A tryptophan on one helix of an Asp/Glu/hydantoin racemase from Enterobacterales is the most distinctive residue of this site. It lies among mostly nonpolar neighbours, with an arginine just beyond the helix. The starting design was a helical minibinder of 93 residues.

Target: MHIADAILPLLQAASGVRQAGLIATQGTLDAGWYQQRLTDVGIEPLLPTAKEMTELFVPGCYAVKQGRLAQGGELLSELCARLNGRGAERLILACTEVAPALAAVQSRYQPLSLDTTLALAQAGVRLWLEHRPAVAASL

Starting design: SDEEEAEELIRFIEDIVEENGIDFRFFIILMSHMVKVMRERAREDPSLREEFRFMKFVLREIAERILRDLESSGGDSEFDIALVKRLLKELDQ

Backbone model:
């Protein structure tokens, strides 16, 4: 299971989502994992501009890594605002620093956000329980 | 057998890690989230307590394999070793 696959059921359950913003490292965006899967289900991926990556994403994530959650959260919440302003109905948080930073500033964009690491963990636990050993089930 | 079931679940987790890239910190964060999610599920549904113990056993085996590899490689592994030890402490809760 790919982490990008873990997020799709959550987006599809939110009926009518046509555009989703992607907040990820440049390497993740260049790889195209999320864009391919979103496009396959009819959701348009909206990406940060190069300027937004340089001025908001990178410094925001760096601040979080240095323990400055509020500073990082202000930058990353502004990135959310710009993607939302371009039509992103949901925000895919594909970098582990983003969700904690948004929480630290109580960003208004938290309700629109889907944390991919948490989504993968939730899917992992669900599959674990569904794949229960047959020996345990038969006893 | 428990060994066969553990190996199957180890392979399941390894497939997730491989498919998503081998980022050490991502792996540790994922494992920590899975433990926390399952802990809440087992608190709400006591019939899941045995599965939770088994998950912790499997995740501990994986983390201990990683720790042994880090300790045997020498050099500048102290930060990564501390990260894995923190996960092991989480698994003891």
């Amino acid at each position: 299971m790919h982490i990008a696959d873990a997020i799709l059921p959550l987006l599809q359950a939110a009926s009518g989502v046509r555009q989703a913003g992607l907040i990820a490292t440049q390497g993740t965006l260049d790889a195209g994992w999320y864009q391919q899967r979103l496009t396959d289900v009819g959701i348009e991926p909206l990406l940060p501009t190069a300027k937004e990556m340089t001025e908001l994403f990178v410094p925001g994530c760096y601040a979080v890594k240095q323990g400055r959650l509020a500073q990082g959260g202000e930058l990353l919440s502004e990135l959310c605002a710009r993607l939302n302003g371009r039509g992103a109905e949901r925000l895919i948080l594909a970098c582990t620093e983003v969700a904690p930073a948004l929480a630290a500033v109580q960003s208004r964009y938290q309700p629109l956000s889907l944390d991919t690491t948490l989504a993968l963990a939730q899917a992992g636990v669900r599959l674990w329980l569904e794949h229960r050993p047959a020996v345990a089930a038969s006893l | 057998s428990d060994e066969e079931e553990a190996e199957e679940l180890i392979r399941f987790i390894e497939d997730i890690v491989e498919e998503n890239g081998i980022d050490f910190r991502f792996f540790i964060i994922l494992m920590s989230h899975m433990v926390k999610v399952m802990r809440e599920r087992a608190r709400e549904d006591p019939s899941l307590r045995e599965e939770f113990r088994f998950m912790k056993f499997v995740l501990r085996e994986i983390a201990e394999r990683i720790l042994r590899d880090l300790e045997s490689s020498g050099g500048d592994s102290e930060f990564d070793i501390a990260l894995v030890k923190r996960l092991l402490k989480e698994l003891d809760q």

The binder's first three helices met the target. In the first, L9, F12 and I16 lay against the target's W128, G124, L127 and L120, while E19 and N20 hydrogen-bonded to the backbone at its N-terminus. The second ran from the target's T96 past A121 and V125 to L129. In the third, M55 and V58 touched the target's W128, and E51 formed a salt bridge with its R132.

All structures and changes in binding here came from computation, not measurement.

## Mutant 1

Binding after I to V at position 66 and S to A at position 72 was predicted to be about the same. Both positions lay in the binder's third helix, and neither had lasting contact with the target before or after. The starting design remained the running best.

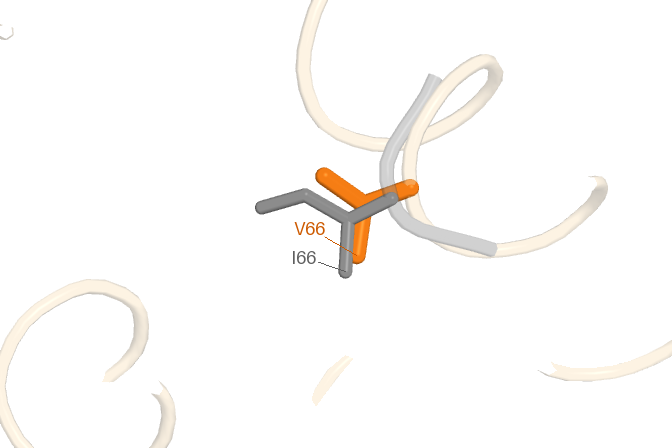
I to V at position 66, with the old binder laid onto the new pose and no target residue near enough to draw; close-ups show old side chains in gray, new ones in orange and target residues in blue. In every panel, a dashed line is a polar contact in that particular model; the description keeps to bonds found in a majority of the models.

## Mutant 2

The binder with E to P at position 8, L to F at position 48 and E to R at position 51 was a far weaker predicted hit than the running best. It could not be placed reliably on the target. Arginine at 51 would set like charge against the target's R132, proline could disturb the first helix, and phenylalanine might crowd the target's L129. Any of these could have contributed.

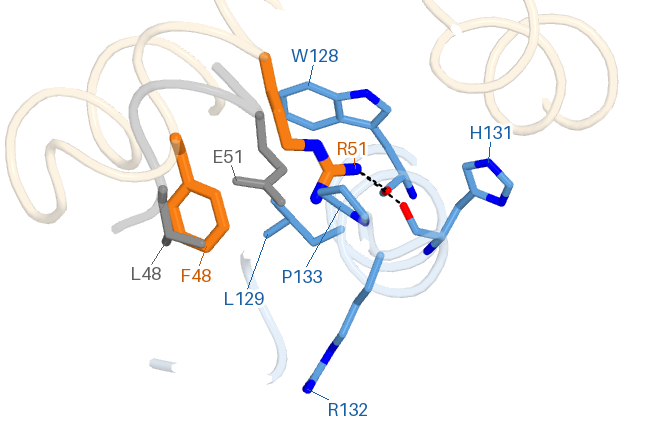
E to R at position 51 and L to F at position 48, with target W128, L129 and R132.

## Mutant 3

The modelled interface after M to V at position 38 and R to W at position 41 was plausibly as stable as before. In the second helix, the shorter V38 met the target's V125 instead of L129. W41 covered the target's V125, R126 and L129, where arginine had only grazed L129, and the binder's E8 reached W128. The added contact brought no clear gain, so neither mutation was kept.

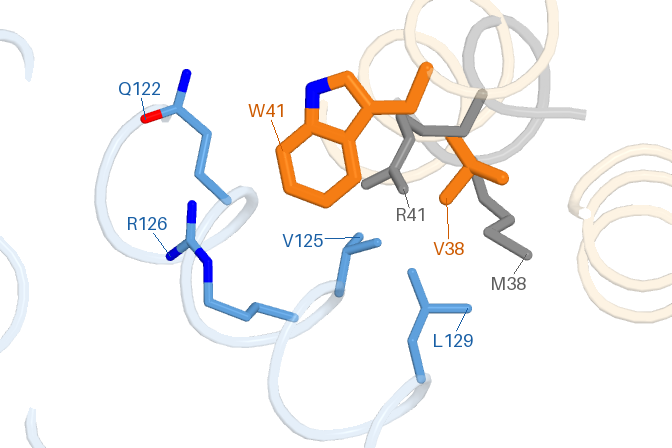
R to W at position 41 and M to V at position 38, with target V125, R126 and L129.

## Mutant 4

With S to N at position 1, L to I at position 9 and E to V at position 51, predicted affinity diminished versus the running best. The binder's first residue stayed clear of the target, and I9 still lay on W128. V51 gave up the salt bridge to the target's R132, a likely cost. The binder's M38 also left L129 and its R25 approached the like-charged target K65, although I29 gained contact with T117.

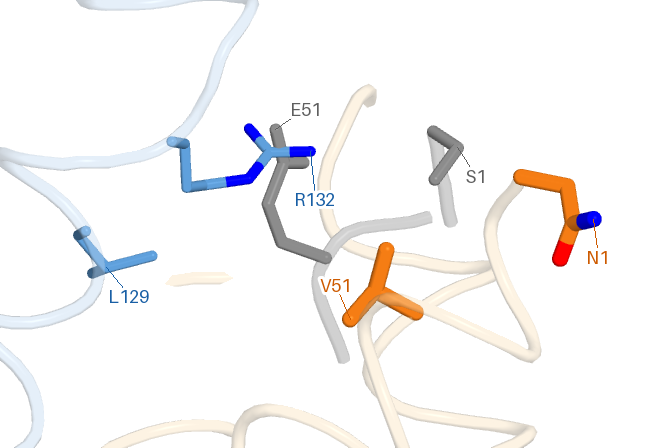
E to V at position 51 and S to N at position 1, with target L129 and R132.

## Mutant 5

Substituting L to M at position 30, M to Q at position 38 and M to E at position 55 sharply reduced predicted affinity. No dependable pose emerged. The original side chains had covered the target's L120 and A121, L129, and W128, respectively. Bringing an amide and an acid to that oily surface may have cost too much lost hydration, but the effects could not be separated.

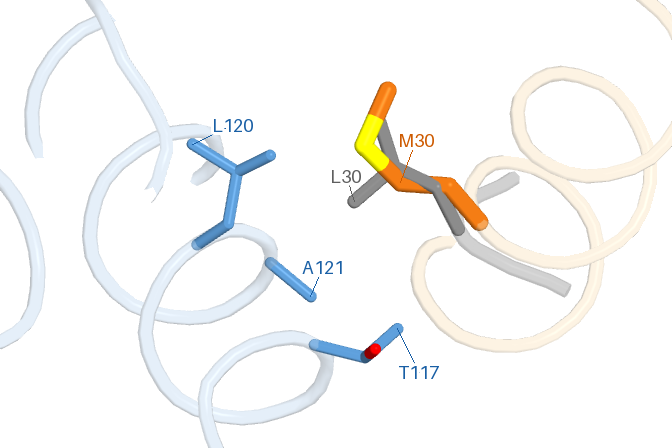
L to M at position 30, with the mutant laid onto the earlier pose beside target T117, L120 and A121.

## Mutant 6

Binding after L to K at position 48 and V to E at position 58 was predicted to be much weaker. The model left the binder's placement uncertain. Both mutations put charges on the third helix where nonpolar side chains had met the target's L129 and W128. Lysine might have been repelled by the target's R132, or glutamate poorly accommodated beside the tryptophan ring.

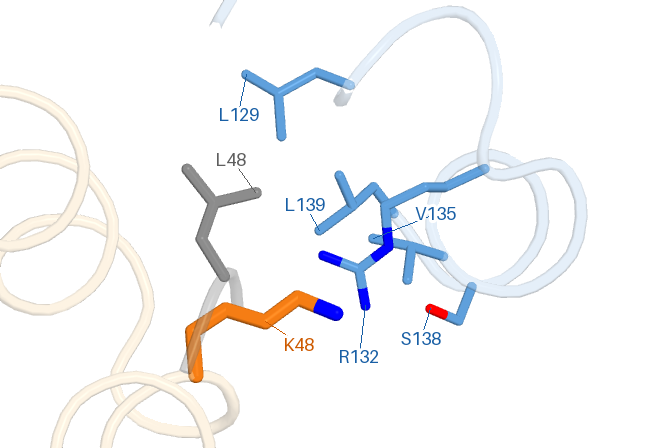
L to K at position 48, with target L129, R132 and V135.

## Mutant 7

The binder with N to Y at position 20 and M to V at position 55 was a much weaker predicted hit than the running best. It had no trustworthy pose. N20's small amide had hydrogen-bonded to the backbone of the target's M1 and I3, an arrangement tyrosine was unlikely to reproduce. Valine has less reach than methionine toward the target's W128 and suits a helix less well.

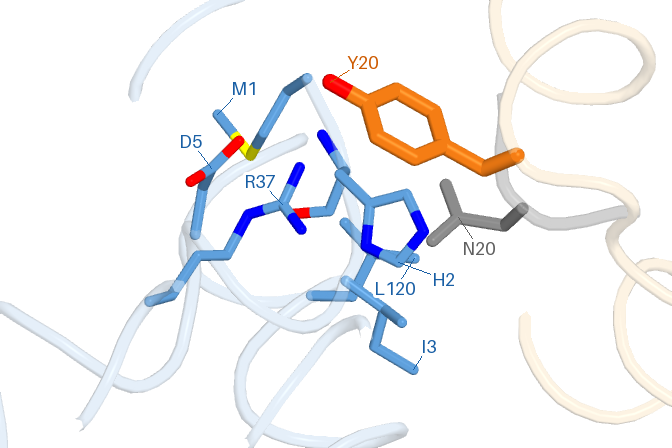
N to Y at position 20, with the mutant laid onto the earlier pose beside target M1, H2 and I3.

## Mutant 8

The modelled interface after E to D at position 8, E to D at position 51 and F to S at position 79 was plausibly more stable. D51 kept the salt bridge to the target's R132 and also lay against W128 and L129. The binder's F54 joined it on W128, while F26 left L120. D8 only brushed the target's P133, and position 79 stayed off the interface. The shorter acid may have let the third helix sit closer, though it was not tested alone. All three mutations passed into the new running best.

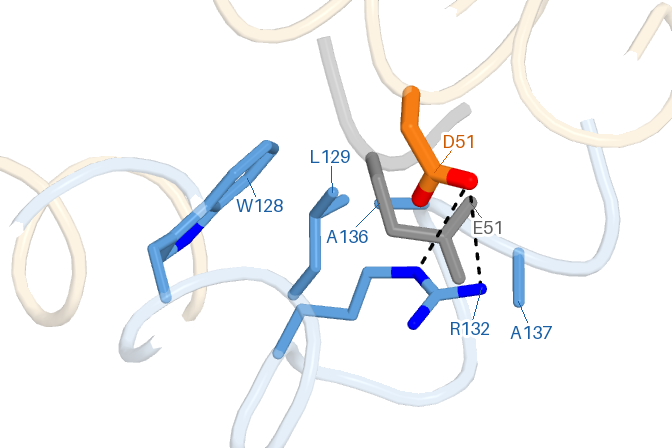
E to D at position 51, with target W128, L129 and R132.

## Mutant 9

With E to D at position 5 and F to T at position 26, predicted affinity improved over the running best. D5, in the first helix, stayed on the target's P133 but lost contact with V135, including a backbone hydrogen bond. T26, in the second, touched only T96, whereas phenylalanine had also reached I3 and T117. These losses did not explain the gain. Both mutations were carried forward.

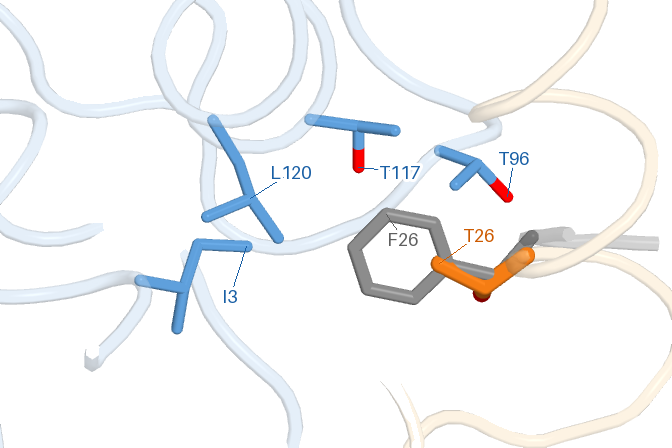
F to T at position 26, with target I3, T96 and T117.

## Mutant 10

Substituting E to D at position 19, E to K at position 50 and F to E at position 54 reduced predicted affinity. D19 kept the hydrogen bond to the target's M1 backbone but no longer packed against that residue. Position 50 remained out of contact, and E54 gave up the ring contact with the target's W128. Lost nonpolar packing at either end of the site was a plausible cause.

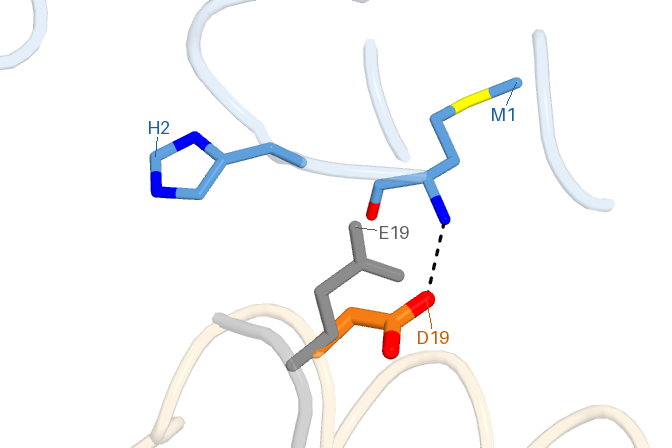
E to D at position 19, with target M1 and H2.

## Mutant 11

Binding after L to F at position 30 and L to D at position 48 was predicted to be about the same. F30 held the target's L120 and A121 but not T117. D48 left L129, which the binder's R41 now reached, perhaps in compensation. The binder's M38 also gained V125, while D5 lost P133. The running best stood.

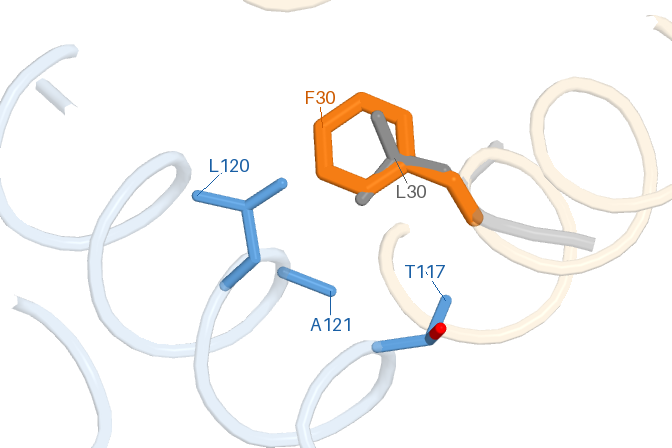
L to F at position 30, with target T117, L120 and A121.

## Mutant 12

The binder with I to F at position 22 and V to T at position 37 was a stronger predicted hit than the running best. From the loop after the first helix, F22 lay against the target's I3 and L120, where isoleucine had only skimmed L120. Its ring may have covered surface that the binder's F26 once occupied. T37, similar in shape to valine, stayed on the target's Q122 and V125, and the binder's H33 gained A121. Both mutations were kept, their shares in the gain unresolved.

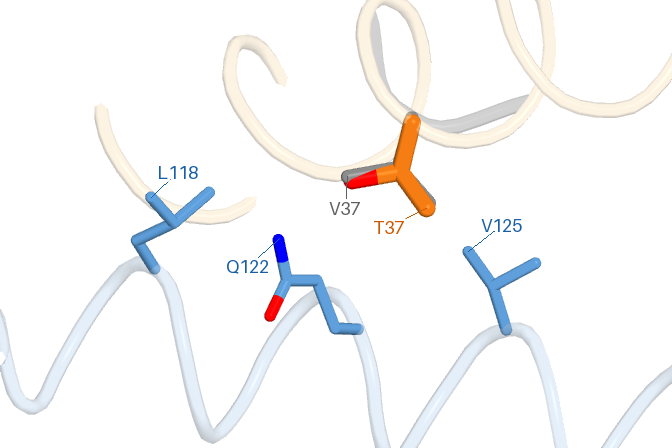
V to T at position 37, with target L118, Q122 and V125.

## Mutant 13

The modelled interface after T to R at position 37, E to M at position 50 and M to I at position 55 was plausibly far less stable. The binder's R37 and I55 kept their predecessors' partners, and M50 reached the target's L139. However, its F54 left W128 and both M38 and D51 left L129, despite new contacts from M38 to V125 and E19 to the H2 backbone. Long arginine or branched isoleucine may have disturbed the fit around the tryptophan.

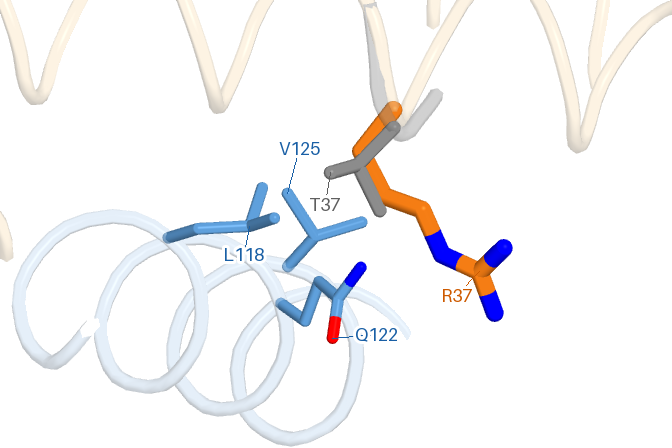
T to R at position 37, with target L118, Q122 and V125.

## Mutant 14

With D to L at position 5, N to M at position 20 and M to V at position 38, predicted affinity fell far below that of the running best. L5 still touched the target's P133, and V38 traded L129 for V125, as it had in mutant 3. M20 lay against the target's H2 and I3 but lost the backbone hydrogen bonds, and the binder's E19 stopped packing against M1. Weaker anchoring at the target's N-terminus seemed the likeliest explanation.

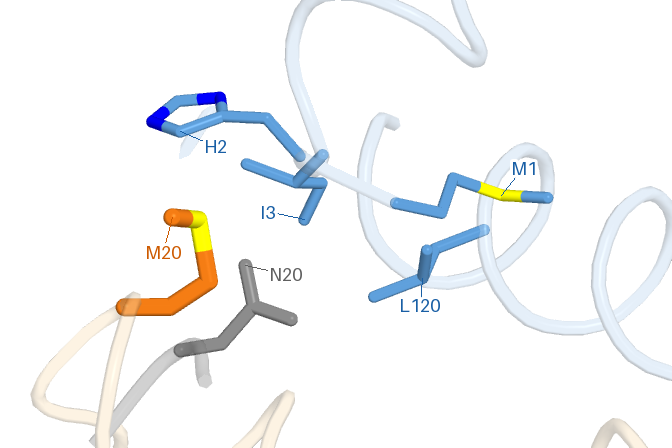
N to M at position 20, with target M1, H2 and I3.

## Mutant 15

Substituting D to A at position 8 and L to D at position 48 was about neutral for predicted affinity. Neither residue at position 8 had a lasting target contact. D48 only grazed the target's L129, and again the binder's R41 reached L129 and M38 gained V125. Leucine at 48 therefore appeared dispensable, so its loss alone was unlikely to explain mutants 2 and 6. Neither mutation was kept.

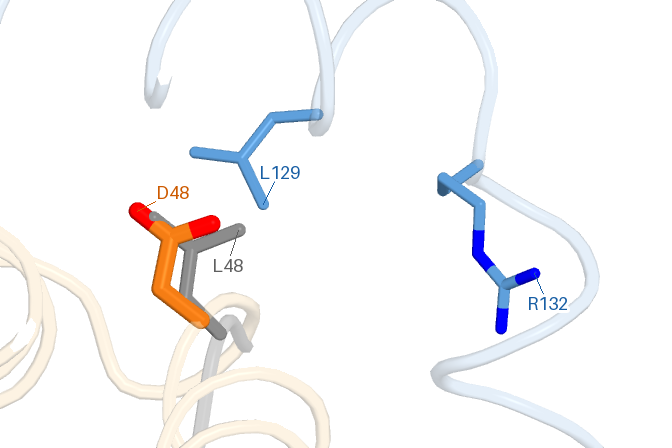
L to D at position 48, with target L129 and R132.

## Mutant 16

Binding after L to V at position 30, H to N at position 33 and M to K at position 38 was predicted to be much weaker. No reliable complex was obtained. L30 and H33 had together covered the target's T117, L118, L120 and A121, and smaller side chains may have left a gap. K38 would also have brought a charge to the target's nonpolar L129.

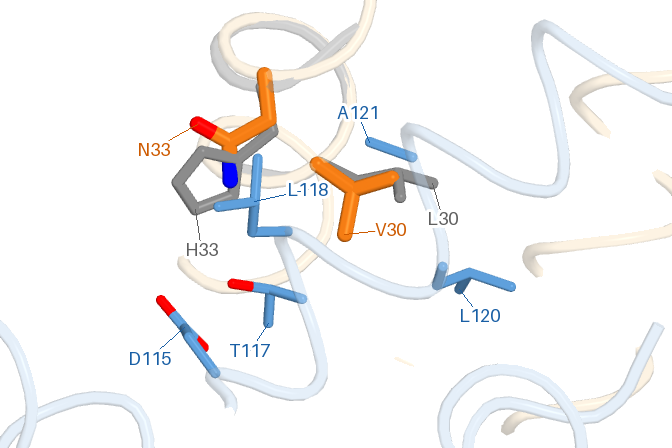
L to V at position 30 and H to N at position 33, with target T117, L118, L120 and A121.

## Mutant 17

The binder with M to E at position 34 and D to F at position 51 was a far weaker predicted hit than the running best. Its position on the target was unresolved. Glutamate would bury a charge where M34 had covered the target's A121 and V125, and phenylalanine could not pair with R132. Either might have sufficed.

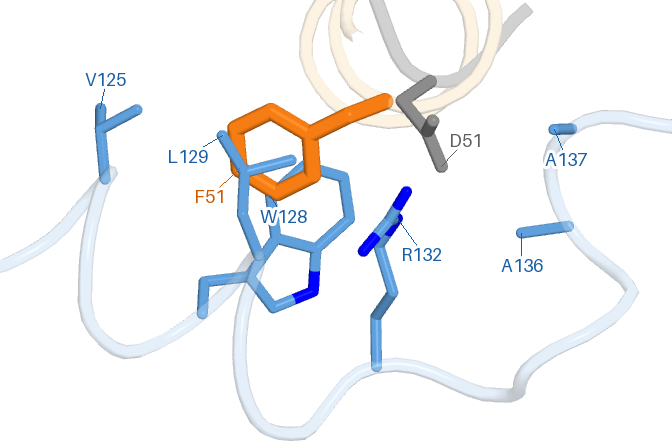
D to F at position 51, with the mutant laid onto the earlier pose beside target W128, L129 and R132.

## Mutant 18

The modelled interface after L to T at position 9 and M to L at position 38 was plausibly as stable as before. T9 stayed against the target's W128 and added a hydrogen bond to it. L38 kept L129 and also reached V125 and W128. These contacts yielded no clear advantage, and neither mutation was kept.

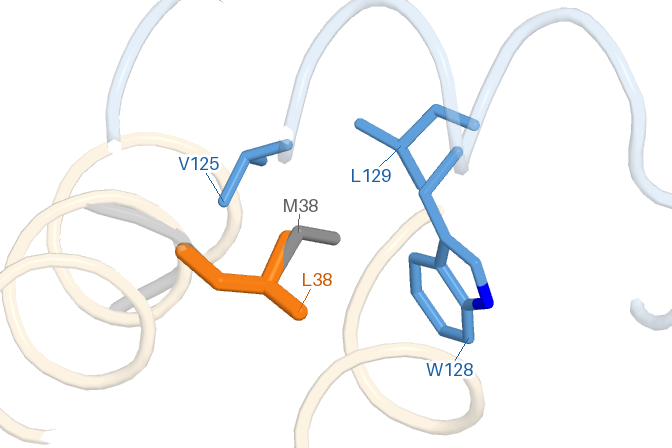
M to L at position 38, with target V125, W128 and L129.

## What the target wants

The best design overall was mutant 12, which had a confidently modelled interface and far better predicted binding than the start. It carried E to D at positions 5, 8 and 51, I to F at position 22, F to T at position 26, V to T at position 37 and F to S at position 79.

Final design: SDEEDAEDLIRFIEDIVEENGFDFRTFIILMSHMVKTMRERAREDPSLREDFRFMKFVLREIAERILRDLESSGGDSESDIALVKRLLKELDQ

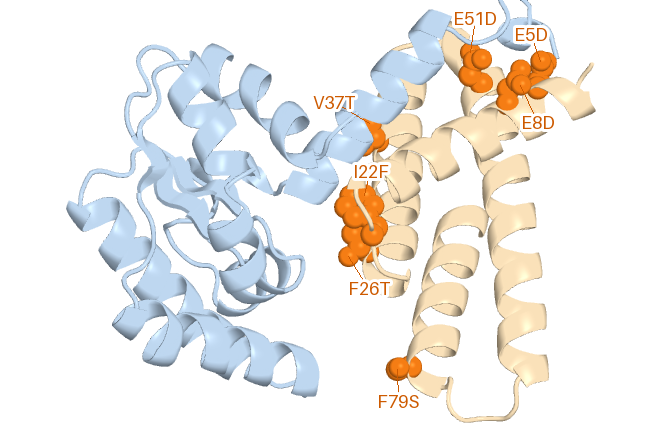
The final complex, with the target in pale blue, the binder in pale orange and side chains that differ from the start as orange spheres.

Because mutations came in groups, the preferences at individual positions remained inferences. The predictions favored nonpolar cover along the target's helix from L120 to L129. The binder's L9, F12, F54 and M55 surrounded W128, while I16, F22, L30, H33 and M34 covered the stretch from T117 to V125. Position 38 tolerated methionine, leucine or, alongside W41, valine. Position 37 suited compact threonine or valine.

They also favored a polar anchor at each end: asparagine at binder position 20 for the target's N-terminal backbone, and an acid at position 51 for R132, with aspartate in the best design. Every mutant that gave up either was predicted to bind less well, as was every one that replaced M55.

The predictions argued against charges at binder positions 34, 38, 54, 55 and 58, and against arginine at 37. Position 48 accepted aspartate and position 26 needed no large ring. Extra contacts alone did not guarantee better predicted binding.